Student: What surface does this nanobody cover on its target, a DUF6508 domain-containing protein from Corynebacterium?

Target: MMRDDLASLIDDLRQHAGPWEVPAARALTFLEEHGPGPADWPTWETGAELYATLTPERVSTLDQETTLLLLSGLAREEEHRQGSWVAMFESGRGTWLFERWLELAR

Starting nanobody: QVQLQESGGGLVMTGGSLRLSCAVSGRTSSLKAMAWFRQAPGKEREFVSGMNLRDGSTYSADSVKDRFTISRDKTKNTVYLQMNSLKPEDTAVYYCAAIPFFSARVVFLPELYGYWGQGTQVTVSS

Co-folded model of the target and the binder:
Amino acid sequence: MMRDDLASLIDDLRQHAGPWEVPAARALTFLEEHGPGPADWPTWETGAELYATLTPERVSTLDQETTLLLLSGLAREEEHRQGSWVAMFESGRGTWLFERWLELAR
Amino acid sequence: QVQLQESGGGLVMTGGSLRLSCAVSGRTSSLKAMAWFRQAPGKEREFVSGMNLRDGSTYSADSVKDRFTISRDKTKNTVYLQMNSLKPEDTAVYYCAAIPFFSARVVFLPELYGYWGQGTQVTVSS
């Protein structure tokens, strides 16, 4: 159930070619339904640094707790920087993190 | 995990008024936008009015903006649609929708919204 919905979301993200507001909103809704709830790094500075240096290789080494904590912190960052959640998907990083979540959820 | 329940629909005469309510329950603190849509028989679902829950800004379709008002009661977790000067063409099923995201560019698109109520019928007679 959760895994099927996550796989479907990722298929949409991979195939998306247009403006990102709608798929990013769908991804945020999924995170709110299935994620860990409100969570924050002790200071977001650590999460922001990890995000800024992400590569596909780095993402492949993340564990589930770190992946979800990063997604939650990025969702919270949208409250302070409107547009940042969409920008995450525009850069490809959003898709990488959701793909990692699927890999770890098995 | 958000549930939406509309109420307040019914039969009203042309020129009359109704107030629809959308009760929101579950994980409501994450919601950033709510909107009303409507669907008449044989027609596509269309945007009526929406609200940015962060700052209270409202958006309405041109066809209703002088007659319908969206509002919110934070203490009751309820969003309202006040409908005045009703016309037969306002007859439709009205849906409440919500999402933990806001974008003025796409607030009017039904595909933006991840949470939906079951709808309430509004019928405006001559």
């Amino acid at each position: 159930m959760m895994r099927d919905d996550l796989a479907s979301l990722i298929d949409d993200l991979r195939q998306h070619a247009g403006p990102w507001e709608v798929p990013a909103a769908r991804a945020l809704t999924f995170l709110e339904e299935h994620g860990p709830g409100p969570a924050d790094w002790p200071t977001w500075e650590t999460g922001a640094e990890l995000y800024a240096t992400l590569t596909p290789e780095r993402v492949s080494t993340l564990d589930q707790e770190t992946t979800l904590l990063l997604l939650s912190g990025l969702a919270r960052e949208e409250e302070h920087r409107q547009g940042s959640w969409v920008a995450m998907f525009e850069s490809g990083r959003g898709t990488w993190l959701f793909e990692r979540w699927l890999e770890l959820a098995r | 995990q958000v549930q939406l329940q509309e109420s307040g629909g019914g039969l009203v005469m042309t020129g009359g008024s109704l107030r629809l309510s959308c009760a929101v329950s579950g994980r409501t603190s994450s919601l950033k936008a709510m909107a009303w849509f409507r669907q008449a028989p044989g027609k596509e679902r269309e945007f009526v009015s929406g609200m940015n829950l962060r700052d209270g800004s409202t958006y309405s379709a041109d066809s209703v903006k002088d007659r319908f008002t969206i509002s919110r009661d934070k203490t009751k977790n309820t969003v309202y649609l006040q409908m005045n000067s009703l016309k037969p063409e306002d007859t439709a099923v009205y849906y409440c929708a919500a999402i933990p995201f806001f974008s003025a560019r796409v607030v009017f698109l039904p595909e933006l919204y991840g949470y939906w109520g079951q709808g309430t019928q509004v019928t405006v007679s001559s």

Tutor: A mostly helical face where glutamates surround nonpolar side chains. The structures are models, and every binding effect is predicted from them, not measured. Numbering runs sequentially along each chain, without an antibody scheme. Each variant carries swaps in the nanobody and is compared with the baseline, the best design so far.

Student: P100, in CDR3, rests on target L28, T29 and E32. I claim P100L and the baseline bind about equally. True or false?

Tutor: True, as predicted, so the baseline stays. Leucine keeps L28 and E32 but misses T29. Small gains and losses elsewhere may cancel.

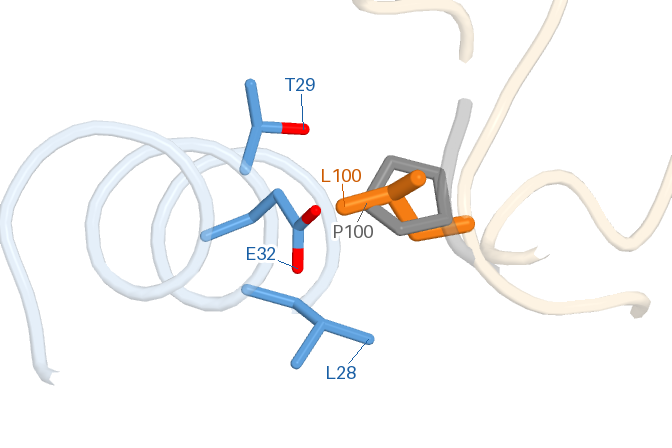
P100L beside target L28, T29 and E32, with the old side chain gray, the new orange and the target's residues blue. Each close-up shows one of several predicted models, with close polar atoms joined by dashes; the discussion ignores those that don't recur across predictions.

Student: R27, in CDR1, hydrogen-bonds to target E32's backbone and touches P38, while V106 contacts target E21. Would R27M/V106H lose grip?

Tutor: Yes, its predicted grip loosens greatly, and no reliable pose emerges. Methionine cannot supply arginine's side-chain hydrogen bond, but either swap could be responsible.

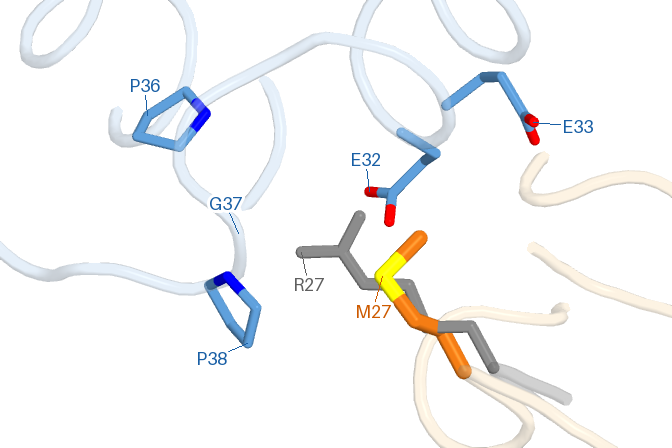
R27M near target E32, E33 and P38.

Student: Back at P100, over target L28, T29 and E32: is P100H neutral for binding?

Tutor: No, it's predicted to be beneficial and becomes the baseline. Histidine contacts T29 and E32. A polar ring may suit these polar neighbors, though the contacts alone don't explain the gain.

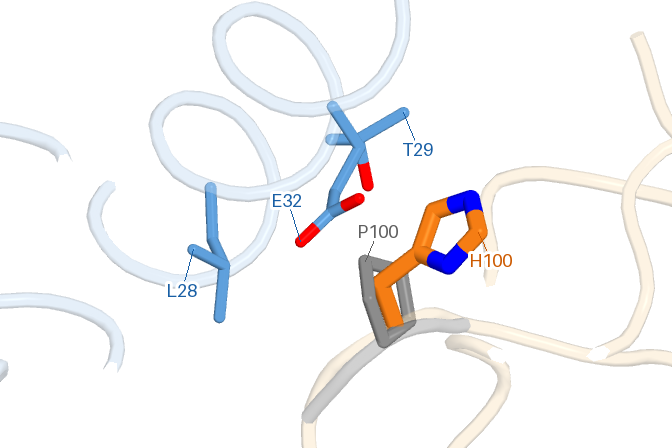
P100H with target L28, T29 and E32.

Student: F101 lies against target E21, A25, L28, W85 and V86; V107 has no steady partner. Would F101L/V107I improve our hit?

Tutor: Yes, a predicted improvement, and both swaps carry forward. L101 touches A25, L28 and E78, and the binder's H100 now reaches target L28. I107 has no steady contact either, so leucine's fit is the likelier cause, though it isn't isolated.

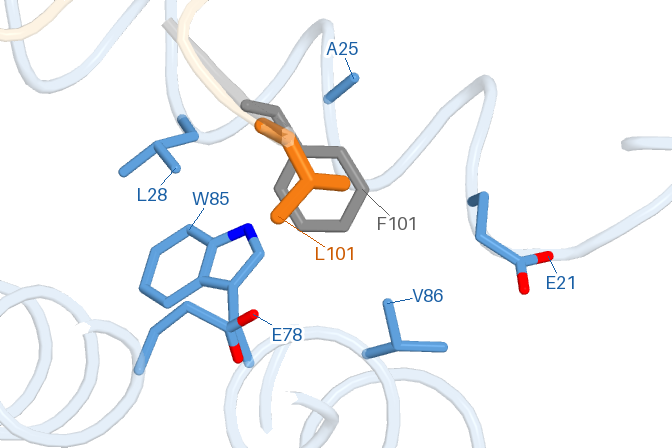
F101L among target A25, L28, E78 and W85.

Student: R105 forms a salt bridge with target E21, which L112 also touches. True or false: R105I/L112N binds about as well as the baseline.

Tutor: False; it's predicted to bind far worse, with no trustworthy pose. Losing the charge pair may matter, as may shortening the nonpolar side chain beside it.

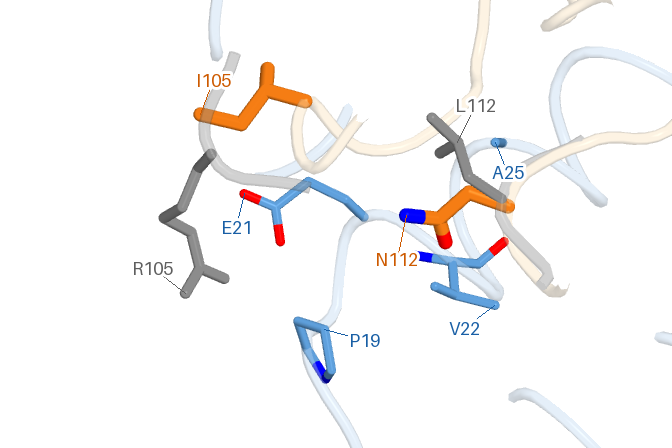
R105I/L112N overlaid on the baseline's pose, near target E21 and V22.

Student: I99 touches target A25, and R105 pairs with target E21. Would I99L/R105Q loosen the grip?

Tutor: Yes, sharply in the prediction, which finds no dependable placement. Glutamine is polar but uncharged. Both variants lacking R105 fare badly, suggesting its charge matters, though each carries another swap.

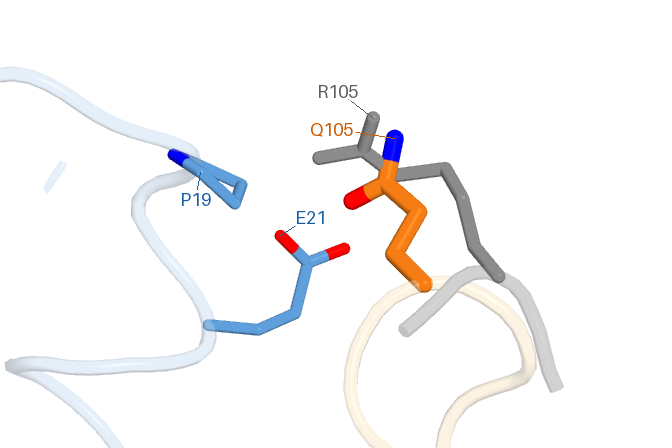
R105Q overlaid on the baseline's pose, near target P19 and E21.

Student: R54, in CDR2, currently lacks a steady contact; L101 meets target A25, L28 and E78. Is R54Q/L101W neutral?

Tutor: No, it's predicted to be very detrimental, and the pose becomes uncertain. Tryptophan may be too bulky here, although removing a positive charge facing an acidic target could also hurt.

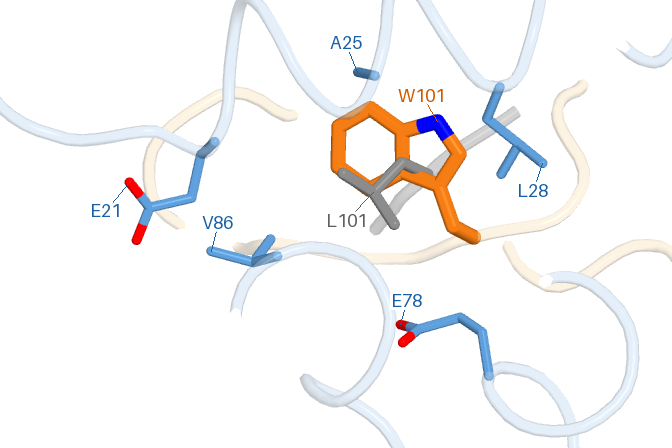
L101W among target A25, L28 and E78.

Student: R27 bonds to target E32's backbone, and H100 covers target L28, T29 and E32. Would moving to R27K/H100N be an improvement?

Tutor: No, a predicted setback. N100 touches L28 and hydrogen-bonds to T29 and E32, but K27 only grazes E32, and the binder's Y115 loses target T29 and E33. The new bonds apparently don't repay those losses.

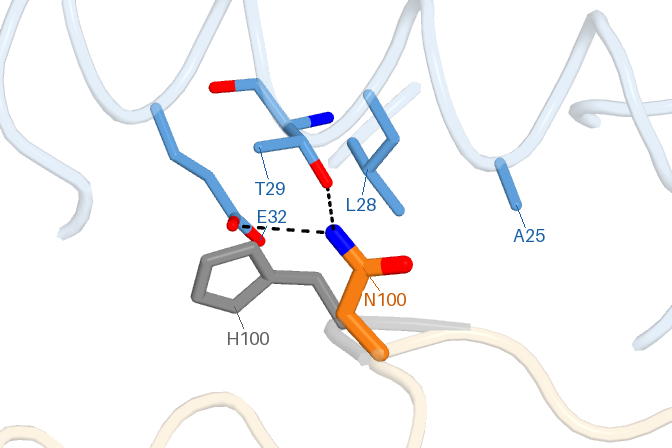
H100N beside target L28, T29 and E32.

Student: H100 has those same partners, and F102 brushes target Q82. I claim H100S/F102T matches the baseline.

Tutor: False; predicted binding is far worse, without a credible pose. Two rings give way to small hydroxyl side chains, perhaps leaving too little surface to pack or support the loop.

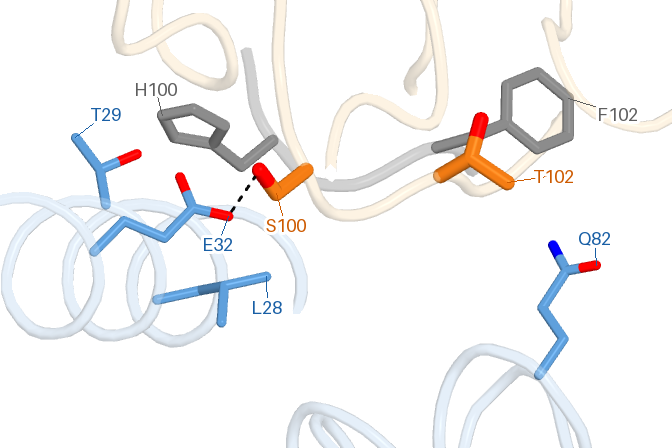
H100S/F102T with target L28, T29, E32 and Q82.

Student: L101 spans target A25, L28 and E78. Would L101V alone lose grip?

Tutor: Yes, its modelled grip is much weaker. Valine keeps only A25, and the binder's Y115 stops packing against target E33. Valine seems too short to fill leucine's space.

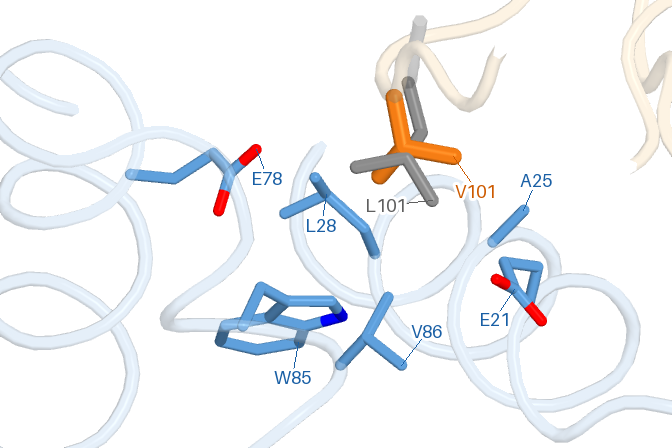
L101V amid target A25, L28 and E78.

Student: What about L101Y/E111Y, changing that leucine and a glutamate touching target V22? Is it neutral?

Tutor: No, it's computed to be strongly detrimental, with no convincing pose. Phenylalanine was accommodated at 101, so tyrosine's extra hydroxyl may fit poorly, but E111Y could equally be the cause.

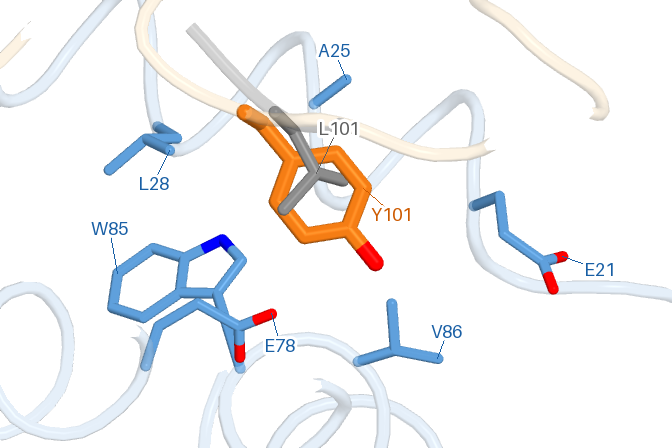
L101Y near target A25, L28 and W85.

Student: In CDR1, S30 hydrogen-bonds to target E32, and the binder's K32 grazes target E79. Would S30R/K32R improve our hit?

Tutor: Yes, the prediction improves, and this becomes the baseline. R30 lies against target E32, P38 and W41 and forms salt bridges with E32 and E79. The binder's R32 and R54 also pair with E79. Long, positive side chains plausibly suit this acidic patch, though the swaps share the credit.

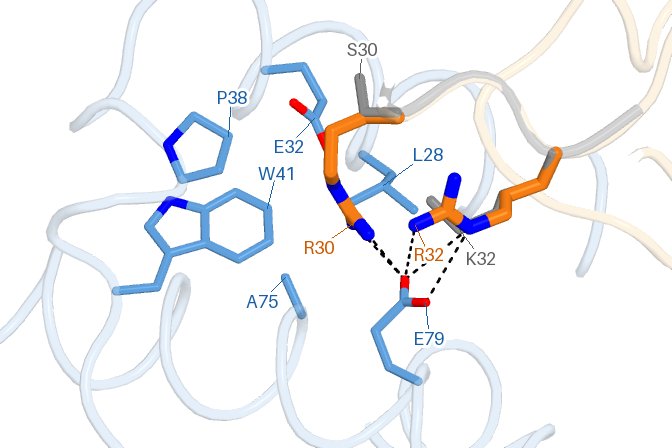
S30R/K32R with target E32, P38, W41 and E79.

Student: So R30 touches target P38 and W41 and bridges E32 and E79. True or false: R30V binds about equally.

Tutor: False; it's predicted to bind far worse, and no reliable pose remains. Valine lacks arginine's reach and charge. Since serine also supported a pose, having a polar group here may matter too.

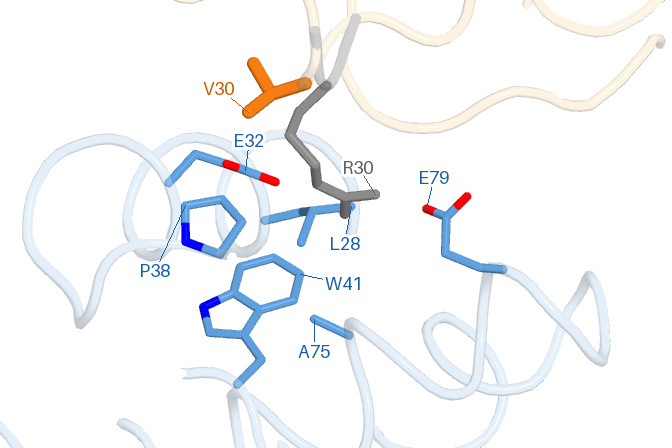
R30V overlaid on the baseline's pose, near target E32, W41 and E79.

Student: S103 only skims target E21. Would S103K loosen the grip?

Tutor: Yes, the expected grip loosens greatly. Lysine presses against E21 without forming a salt bridge, and the binder's L112 loses that glutamate. Crowding is possible, but the contacts hardly explain so large a drop.

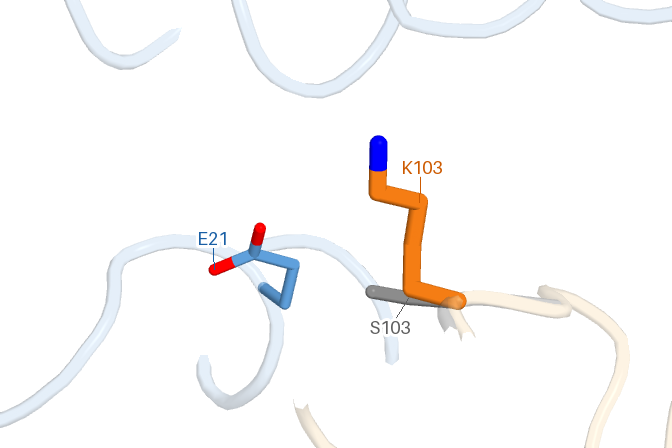
S103K beside target E21.

Student: L109 brushes target P19 and V22, and L112 rests on target E21. Is L109I/L112K neutral?

Tutor: No, it's predicted to be highly detrimental, leaving the placement uncertain. Lysine might compete with the binder's R105 for E21, or isoleucine might distort the loop; the pair can't tell us which.

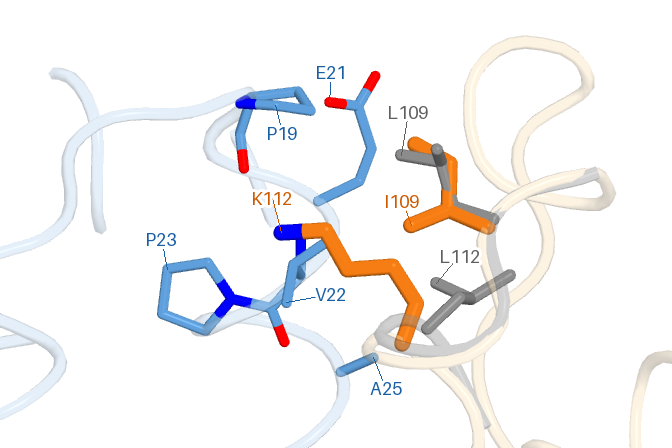
L109I/L112K overlaid on the baseline's pose, near target P19, E21 and V22.

Student: Returning to L101, against target A25, L28 and E78, would L101M improve on the baseline?

Tutor: No, it's a modelled setback. Methionine keeps A25 and L28, adds E21 and V86, and loses E78. Touching more residues need not mean fitting better; leucine's compact, branched shape may suit this spot.

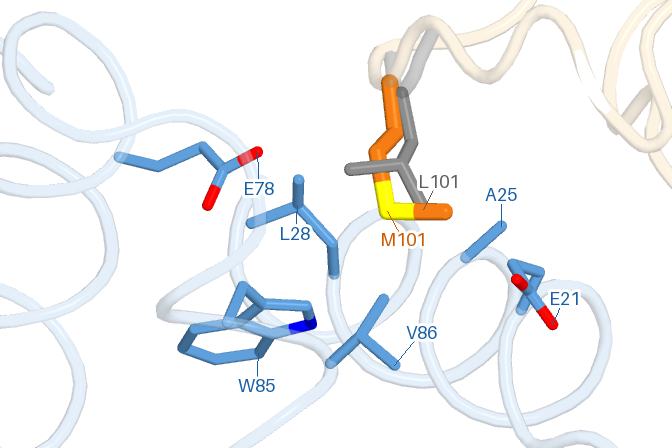
L101M among target E21, A25, L28 and V86.

Student: The binder's R32 pairs with target E79, and L112 contacts target E21. I claim R32N/L112Y binds like the baseline.

Tutor: False; predicted binding is worse. Y112 spreads over E21, V22 and A25, but N32 has no steady partner, and the binder's R54 also loses its bridge to E79. The lost charge pairs probably outweigh the added packing.

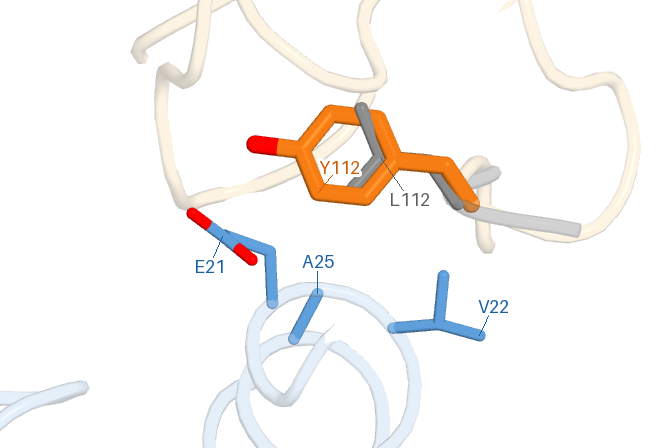
L112Y with target E21, V22 and A25.

Student: I99 touches target A25, and L112 touches target E21. Would I99S/L112I lose grip?

Tutor: No, its predicted grip stays about the same, so the baseline stands. S99 just brushes A25, while I112 shifts to V22. Neighboring contacts rearrange, perhaps compensating.

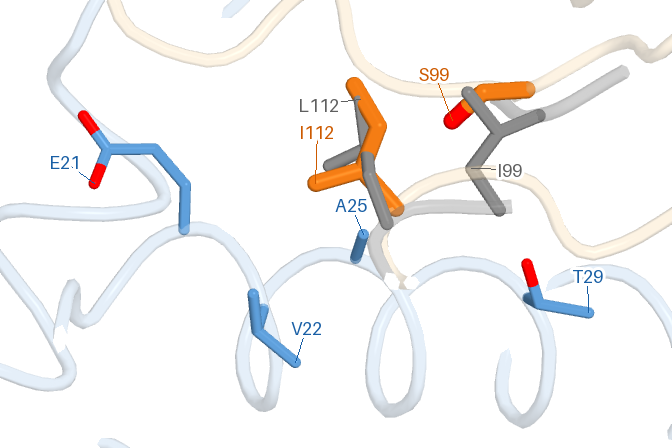
I99S/L112I near target E21, V22 and A25.

Student: Which design comes out best overall?

Tutor: The one carrying S30R/K32R/P100H/F101L/V107I. It's predicted to bind far better than the start, with a confidently modelled interface.

Final nanobody: QVQLQESGGGLVMTGGSLRLSCAVSGRTSRLRAMAWFRQAPGKEREFVSGMNLRDGSTYSADSVKDRFTISRDKTKNTVYLQMNSLKPEDTAVYYCAAIHLFSARVIFLPELYGYWGQGTQVTVSS

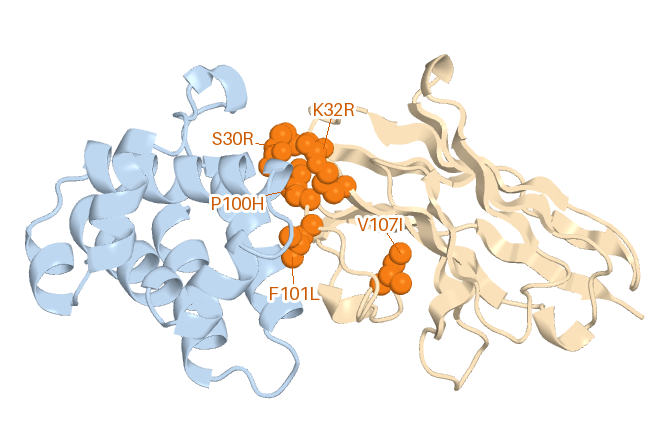
The whole final complex, with the target pale blue, the binder pale orange and side chains differing from the start as orange spheres.

Student: So what does this target want from a binder?

Tutor: The predictions favor positive charges around a snug nonpolar contact. Arginines at binder positions 30, 32 and 54 engage target E79, with R30 also bridging to E32. R27 holds that glutamate's backbone, and R105 pairs with target E21. Between these sites, histidine at 100 covers target L28, T29 and E32, and leucine at 101 fits against A25, L28 and E78. The binder's Y115 adds a hydrogen bond to target E33.

Positions 99 and 112 tolerate some change, though the variants with asparagine or lysine at 112 fare badly. The predictions argue against valine at 30, valine or methionine at 101, and lysine at 103, so positive charge needs the right location. Less certainly, because the evidence comes from paired swaps, they also disfavor tryptophan or tyrosine at 101, small polar residues at 100, and giving up the interface arginines.